# Substitutions in a nanobody against cobalt-precorrin 5A hydrolase

The target was cobalt-precorrin 5A hydrolase from an unclassified Pseudomonas.

Target sequence: MIVIGIGCRRHCVVGALRELLALALVQCPGQVPRGLASHRLKANEPALLALADELRLPLFTYDSPALAHLHPRLTHHSAITLERTGCAGVAESAALAHCEYLTGQPALLRVARIANGQATLAIAQGTP

Starting nanobody, numbered sequentially along the chain: DVQLVESGGGLVQAGGSLRVSCAASGRTSSIYGSGWFRQAPGKEREFVAAINFYDGKTYYADSVKGRFTISRDSAKNTVYLQMNSLKPEDTAVYYCAASRTYYSGGMTSPSDANYWGQGTQVTVSS

This is the structural model for those sequences.
């Protein structure tokens, strides 16, 4: 099972999210998405809500204290993101946090952070 | 869409108890959490209690911990706030709120809510 983690700019368009998701899912054959995860600051971002509706998946959000302990496990660290949110990498940390919440076990980054001009995306996979 | 209707408000003496209810109707399957906020005259709307529908976790403002209990009857799509040991400072309009998004720390800010009820008055006399 997998969790899709997403970070994005304000006013990101849903097409930017679909683009990244399509690229990432090619790397996850036979895996079932269980939800979208992001930072609590993105809980009402229209593109994220639209993607969640389109996929029929719930959106889960995590505040910075809930993500802070994942910082050492990230493959990419953003000083700008850290300043704005208190989290150095929203896509990767939210995916890991939610996958571990669902399974109660450590998760792996199946797809490390990918990005375009509007958004970032990562995929965490739960252990078998 | 989703409609929220509060009930159960009223006048109660200090030290007394009161239970308010919030019934949800419409597309209720898209709600992942609910809660209560309150607003006294001249004050901003403040967090009281929240319940997460996904895992059943509850969250309380410090001013009500140990006195108020939030609970849910999923069969009736209704959320309750049991208010015990009421104080005059608890006097306010109590608003039910709901969110279509899960929040790991609870729906503790008015901006977290997507849906609001019209409010029910709770008055605690000294």
């Amino acid at each position: 099972m997998i969790v899709i983690g997403i970070g994005c700019r304000r006013h990101c368009v849903v097409g930017a999210l679909r683009e990244l998701l399509a690229l990432a899912l090619v790397q996850c054959p036979g895996q079932v998405p269980r939800g979208l995860a992001s930072h609590r600051l993105k809980a009402n971002e229209p593109a994220l809500l639209a993607l969640a509706d389109e996929l029929r998946l719930p959106l889960f959000t995590y505040d910075s204290p809930a993500l802070a302990h994942l910082h050492p496990r990230l493959t990419h660290h953003s000083a700008i993101t850290l300043e704005r949110t208190g989290c150095a990498g929203v896509a990767e940390s939210a995916a890991l946090a939610h996958c571990e919440y669902l399974t109660g076990q450590p998760a792996l980054l199946r797809v490390a952070r990918i990005a375009n001009g509007q958004a970032t995306l990562a995929i965490a996979q739960g252990t078998p | 869409d989703v409609q929220l209707v509060e009930s159960g408000g009223g006048l109660v003496q200090a030290g007394g108890s009161l239970r308010v209810s919030c019934a949800a109707s419409g597309r209720t399957s898209s709600i992942y959490g609910s809660g209560w906020f309150r607003q006294a005259p001249g004050k901003e709307r403040e967090f009281v209690a929240a319940i997460n529908f996904y895992d059943g976790k509850t969250y309380y403002a410090d001013s009500v911990k140990g006195r108020f209990t939030i609970s849910r009857d999923s069969a009736k799509n209704t959320v309750y706030l049991q208010m015990n040991s009421l104080k005059p400072e608890d006097t306010a309009v109590y608003y039910c709120a709901a969110s279509r998004t899960y929040y790991s720390g609870g729906m503790t800010s008015p901006s977290d809510a997507n849906y609001w009820g019209q409010g029910t008055q709770v008055t605690v006399s000294s």

All structures and binding outcomes here were predicted by computer, and none was measured.

## Design 1: G106A

Computed binding went down when G106, in the nanobody's CDR3 loop, became alanine. Alanine allows a loop less freedom than glycine, but neither version could be placed reliably on the target, so no contact explained the loss. The starting nanobody remained the parent sequence, the base for the next design.

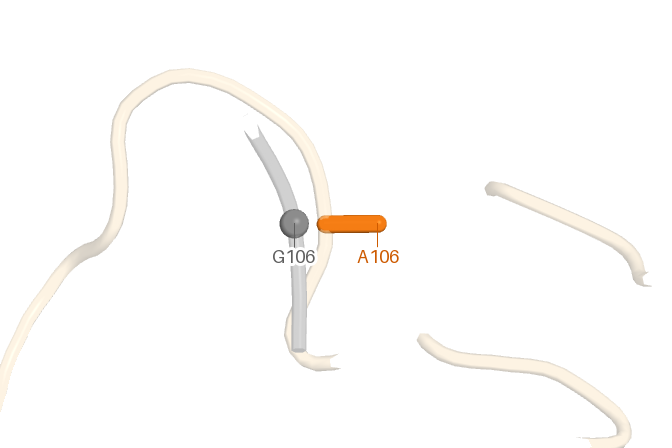
G106A, with the old side chain gray and the new one orange; target residues, blue in other close-ups, are too distant to be drawn. Throughout, dashed lines are the polar contacts of just the one model drawn; the text goes by what most predictions agree on, which may be fewer bonds.

## Design 2: D112N

The CDR3 substitution D112N was predicted to destabilize the complex and was dropped. Asparagine keeps roughly the shape of aspartate without its negative charge. That charge may have mattered, although the binding geometry was too uncertain to assign it a partner.

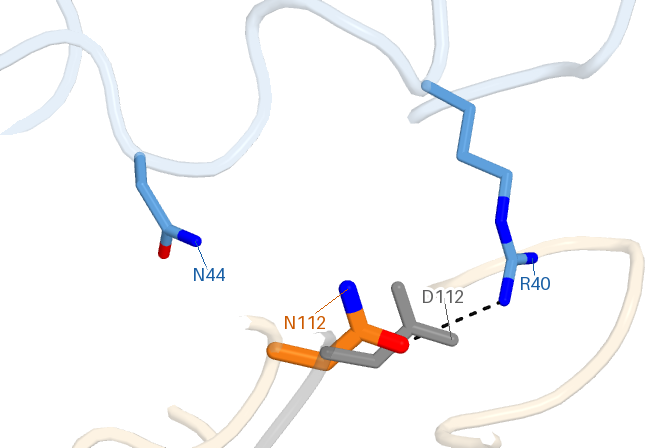
Nanobody substitution D112N with target R40 and N44.

## Design 3: D112W

With tryptophan at the same position, computed binding also fell below that of the parent sequence, which kept D112. The nanobody's placement was again unresolved. Since a small amide and a bulky aromatic both did worse, the lost charge was a plausible common cause.

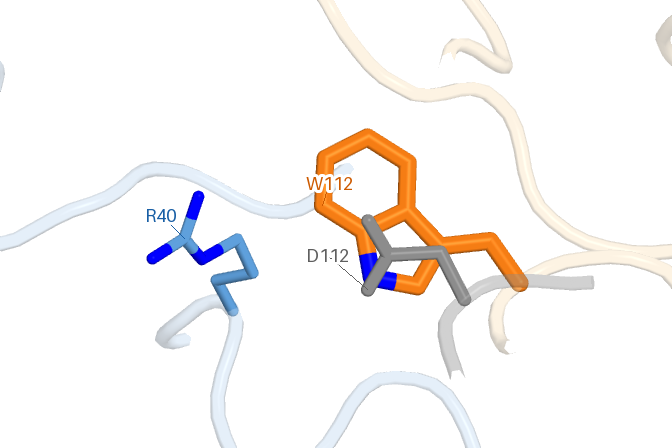
Nanobody substitution D112W with target R40.

## Design 4: T108S

T108S, in CDR3, left computed binding about the same. Serine retained the hydroxyl of threonine and formed a hydrogen bond to target R40. The parent sequence offered no dependable contacts for comparison, so the bond was not necessarily new. The substitution was not kept.

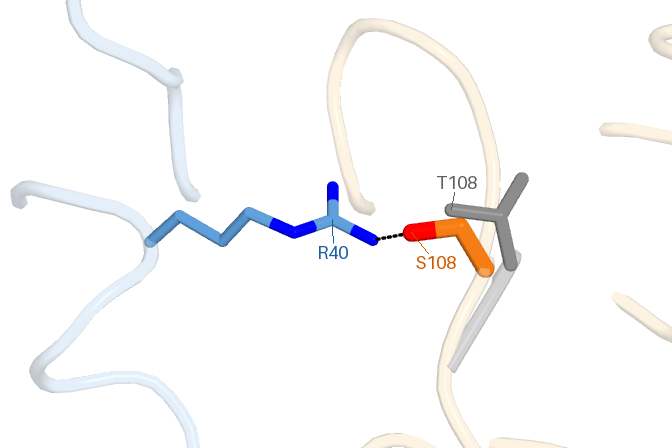
Nanobody substitution T108S with target R40.

## Design 5: Y102H and D112L

Together, the CDR3 substitutions Y102H and D112L lowered computed binding, and both were discarded. No trustworthy arrangement of the complex emerged. Leucine removed the charge at position 112, as the earlier replacements had, but the smaller ring at position 102 could also have contributed.

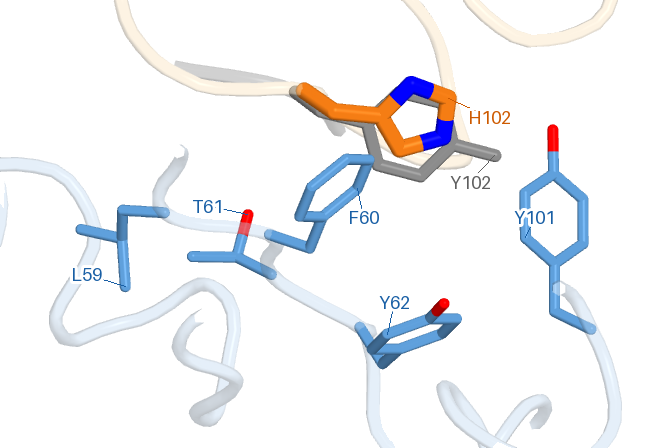
Nanobody substitution Y102H with target L59, F60, T61, Y62 and Y101.

## Design 6: D55E and G105T

Combining D55E in CDR2 with G105T in CDR3 was predicted to destabilize the complex. The first lengthened an acidic side chain, and the second replaced a flexible glycine with a branched residue. With the interface undefined and both made at once, neither could be singled out. The parent sequence stayed as it was.

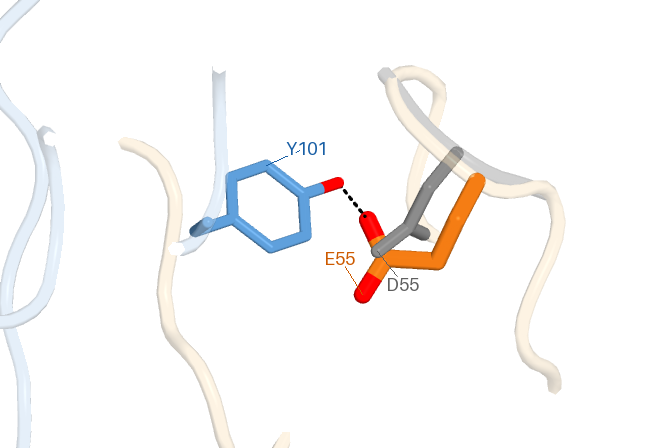
Nanobody substitution D55E with target Y101.

## Design 7: S104L

Replacing CDR3 residue S104 with leucine sent computed binding down, so serine stayed. A small polar side chain had become a larger hydrophobic one, but the modelled complex was too uncertain to show why this hurt.

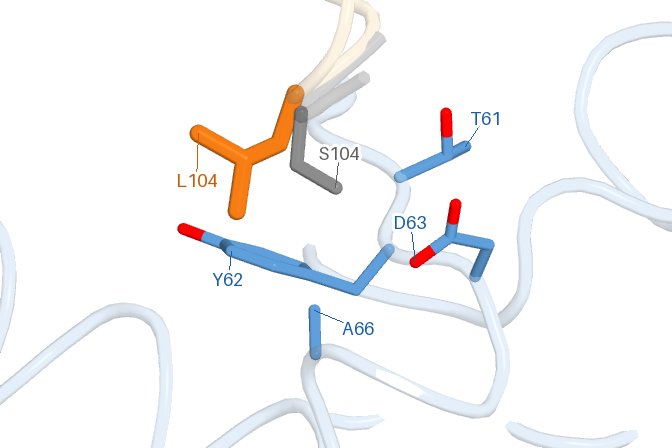
Nanobody substitution S104L with target T61, Y62, D63 and A66.

## Design 8: T101V

Computed binding went up with T101V in CDR3. Unlike the parent sequence, this design had a well-defined position on the target, with V101 resting against target A43, L59 and T61.

Valine has nearly the shape of threonine, with a methyl in place of the hydroxyl. It probably suited this largely nonpolar patch between a helix and a strand, where burying an unpaired hydroxyl would be costly. T101V entered the parent sequence.

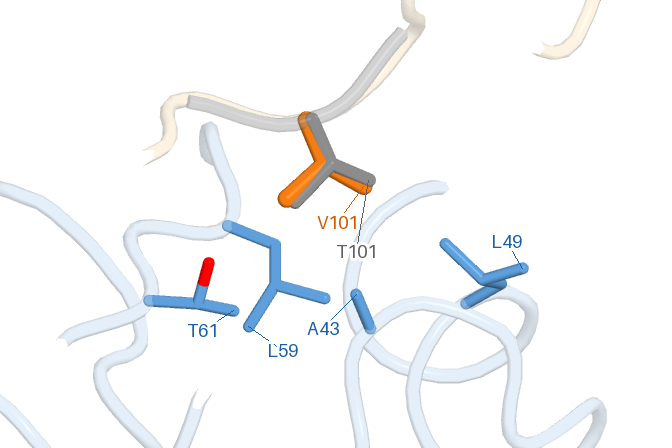
Nanobody substitution T101V with target A43, L49, L59 and T61.

## Design 9: Y32M and S104N

Y32M in CDR1 and S104N in CDR3 were together predicted to stabilize the complex greatly. Nanobody Y32 had touched target P58, whereas the flexible, nonpolar methionine reached both P58 and F60. N104 preserved the serine's backbone pairing with target T61 and its contact with target Y62, and added a hydrogen bond to the backbone of target D63.

Elsewhere, nanobody R100 settled against target L49, and nanobody N114 gained a hydrogen bond to target N44. The improvement could have come from either substitution or from both, and the pair was carried forward.

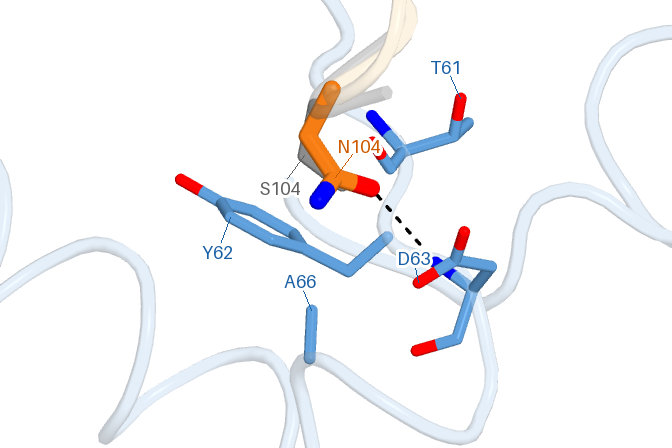
Nanobody substitution S104N with target T61, Y62, D63 and A66.

## Design 10: Y102F

Removing a CDR3 hydroxyl through Y102F made no appreciable difference to computed binding. Both residues paired their backbone with target L59 and T61 and laid their ring against target F60. Phenylalanine also touched target Y101, without evident benefit. The backbone and ring therefore seemed to matter more than the hydroxyl. The parent sequence retained Y102.

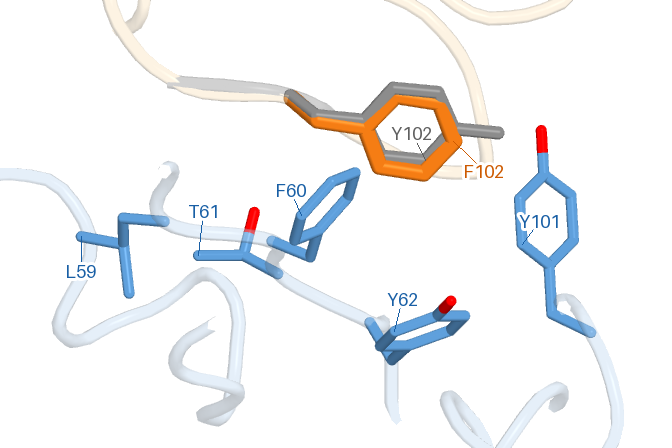
Nanobody substitution Y102F with target L59, F60, T61, Y62 and Y101.

## Design 11: G105S

G105S in CDR3 raised computed binding. Glycine had made no lasting contact with the target, while serine formed a hydrogen bond to target D63. The neighbouring nanobody residue N104 gained a further bond to D63 as well. A small hydrogen-bond donor appeared well matched to this acidic residue, and S105 joined the parent sequence.

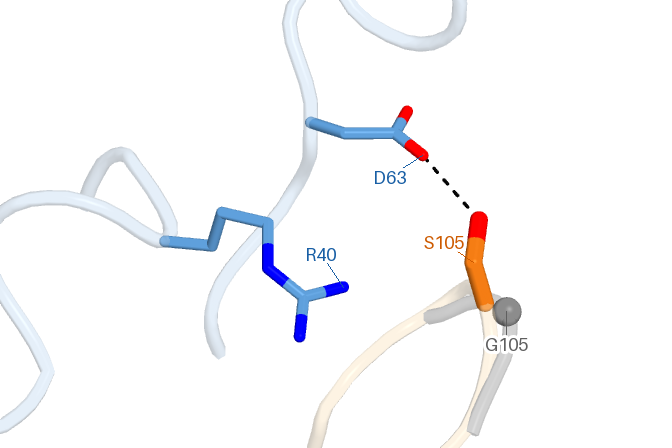
Nanobody substitution G105S with target R40 and D63.

## Design 12: Y103E and S111I

Computed binding dropped steeply when Y103E and S111I were introduced in CDR3. Nanobody Y103 had lain against target R40 and A43. Glutamate formed a salt bridge with R40 and a hydrogen bond to target T61, but it lost the A43 contact and brought its negative charge near target D63. Position 111 kept its backbone hydrogen bond to target N44.

The effects spread. Nanobody G106 and T108 gained hydrogen bonds to target R40, but nanobody M32 lost its hold on target P58 and F60. Nanobody Y102 picked up P58 while losing a hydrogen bond to T61. Charge repulsion and disturbed packing may have outweighed the new salt bridge, although a cost from I111 could not be excluded. Neither substitution was kept.

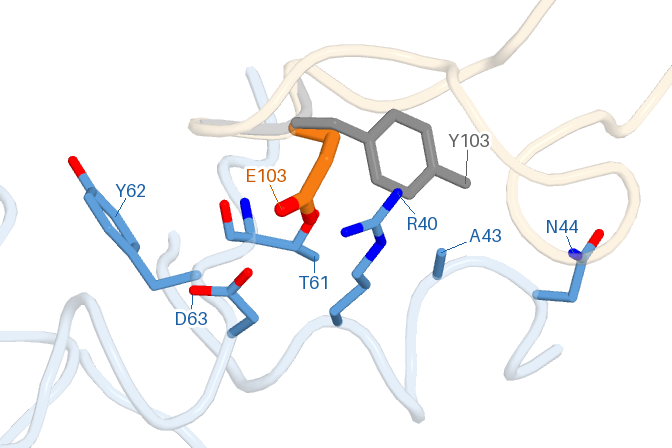
Nanobody substitution Y103E with target R40, A43, T61 and D63 among the residues drawn.

## Design 13: R100N

The complex was predicted to be less stable with R100N in CDR3. Arginine had leaned on target L49 and formed a salt bridge with target D53. Asparagine, shorter and neutral, sustained neither interaction, which probably accounted for the decline. R100 stayed in the parent sequence.

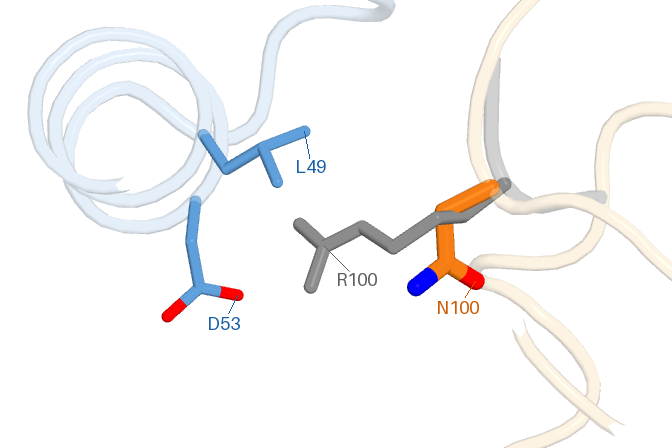
Nanobody substitution R100N with target L49 and D53.

## Design 14: D55I

D55I in CDR2 was predicted to destabilize the complex severely and was set aside. Aspartate had both touched target Y101 and hydrogen-bonded to it. Isoleucine maintained the contact, but its side chain cannot accept a hydrogen bond, which suggested that the polar interaction was the valuable part.

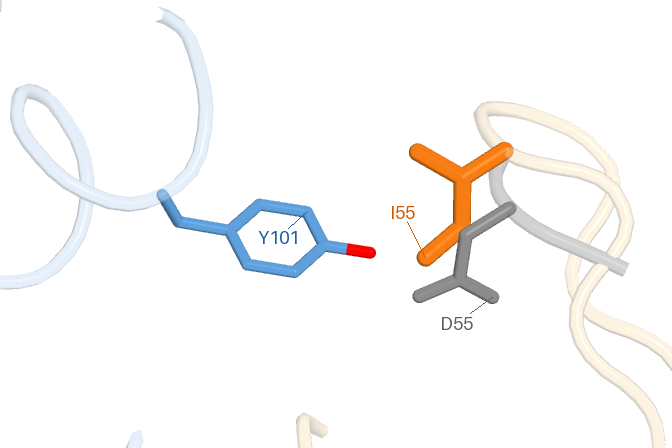
Nanobody substitution D55I with target Y101.

## Design 15: S105Y

Exchanging CDR3 residue S105 for tyrosine caused a large fall in computed binding. Tyrosine pressed against target D63 without reproducing the serine's hydrogen bond. Both residues carry a hydroxyl, but the ring probably held it too far from the backbone to do the same job. Serine was retained.

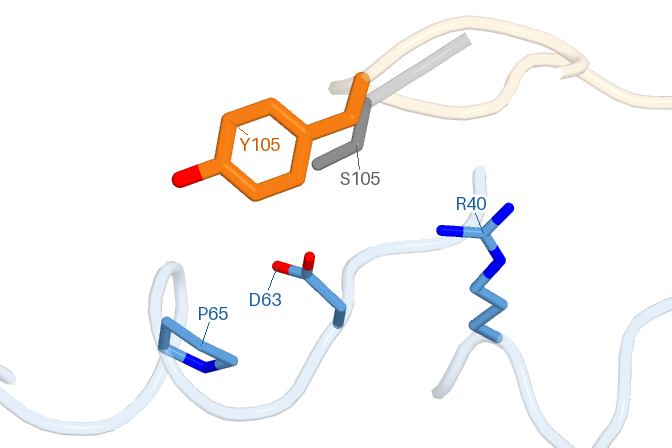
Nanobody substitution S105Y with target R40, D63 and P65.

## Design 16: V101F

With V101F in CDR3, computed binding held roughly steady. Phenylalanine kept the valine's contacts with target A43, L59 and T61 and extended to N44 and L49, while the backbone of nanobody G106 gained a hydrogen bond to target R40. The site evidently had room for a ring, but the contacts did not explain why filling it brought no gain. The parent sequence kept V101.

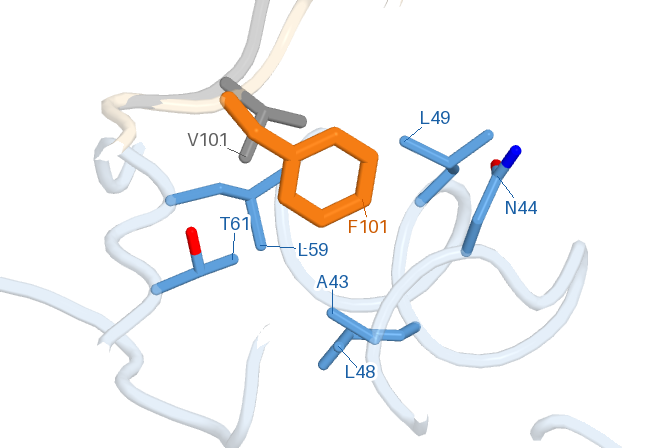
Nanobody substitution V101F with target A43, N44, L48, L49, L59 and T61.

## The final nanobody

Design 11 was the best overall. It carried Y32M, T101V, S104N and G105S, its modelled interface was well defined, and its computed binding was far above that of the starting nanobody.

Final sequence: DVQLVESGGGLVQAGGSLRVSCAASGRTSSIMGSGWFRQAPGKEREFVAAINFYDGKTYYADSVKGRFTISRDSAKNTVYLQMNSLKPEDTAVYYCAASRVYYNSGMTSPSDANYWGQGTQVTVSS

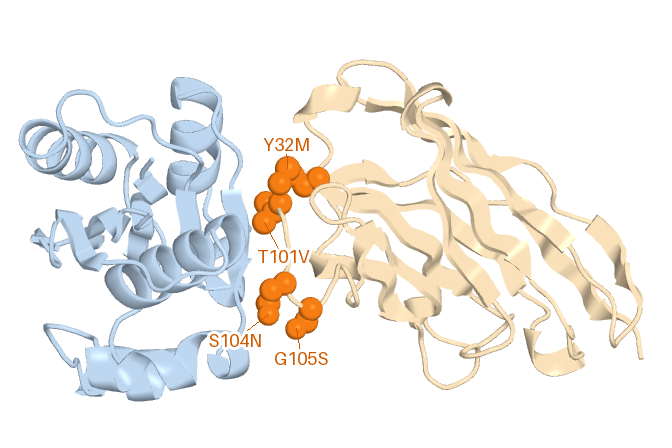
The final complex, with the target pale blue, the nanobody pale orange and the side chains that differ from the start as orange spheres.

## What the predictions favored

The modelled interface centred on CDR3 lying along a target strand, with the backbone of nanobody Y102 paired to target L59 and T61, and that of N104 to T61. Around this pairing, the predictions favored nonpolar packing. Nanobody position 101 suited a hydrophobic residue, with valine and phenylalanine about equal, and position 102 accepted tyrosine or phenylalanine against target F60. Nanobody M32 covered target P58 and F60, nanobody Y54 met target F60, Y101 and L102, and nanobody Y103 lay on target R40 and A43.

The surrounding sites favored matched polar partners. On the nanobody, these were compact donors at 104 and 105 for target D63, arginine at 100 for target D53, and aspartate at 55 for target Y101. Nanobody D112 formed a salt bridge with target R40 in the final complex, which may explain why its replacements fared poorly. M32 and N104 were supported only as a pair.

The predictions argued against removing the charge at nanobody position 100 or 112, placing a hydrophobic residue at 55, or putting a bulky one at 105. Leucine at 104 and alanine at 106 were unfavorable in the starting sequence, and an acid at 103 was suspect, though never tried alone. Extra contacts did not reliably raise computed binding, so the safer choices were side chains whose size and polarity matched the target surface they faced.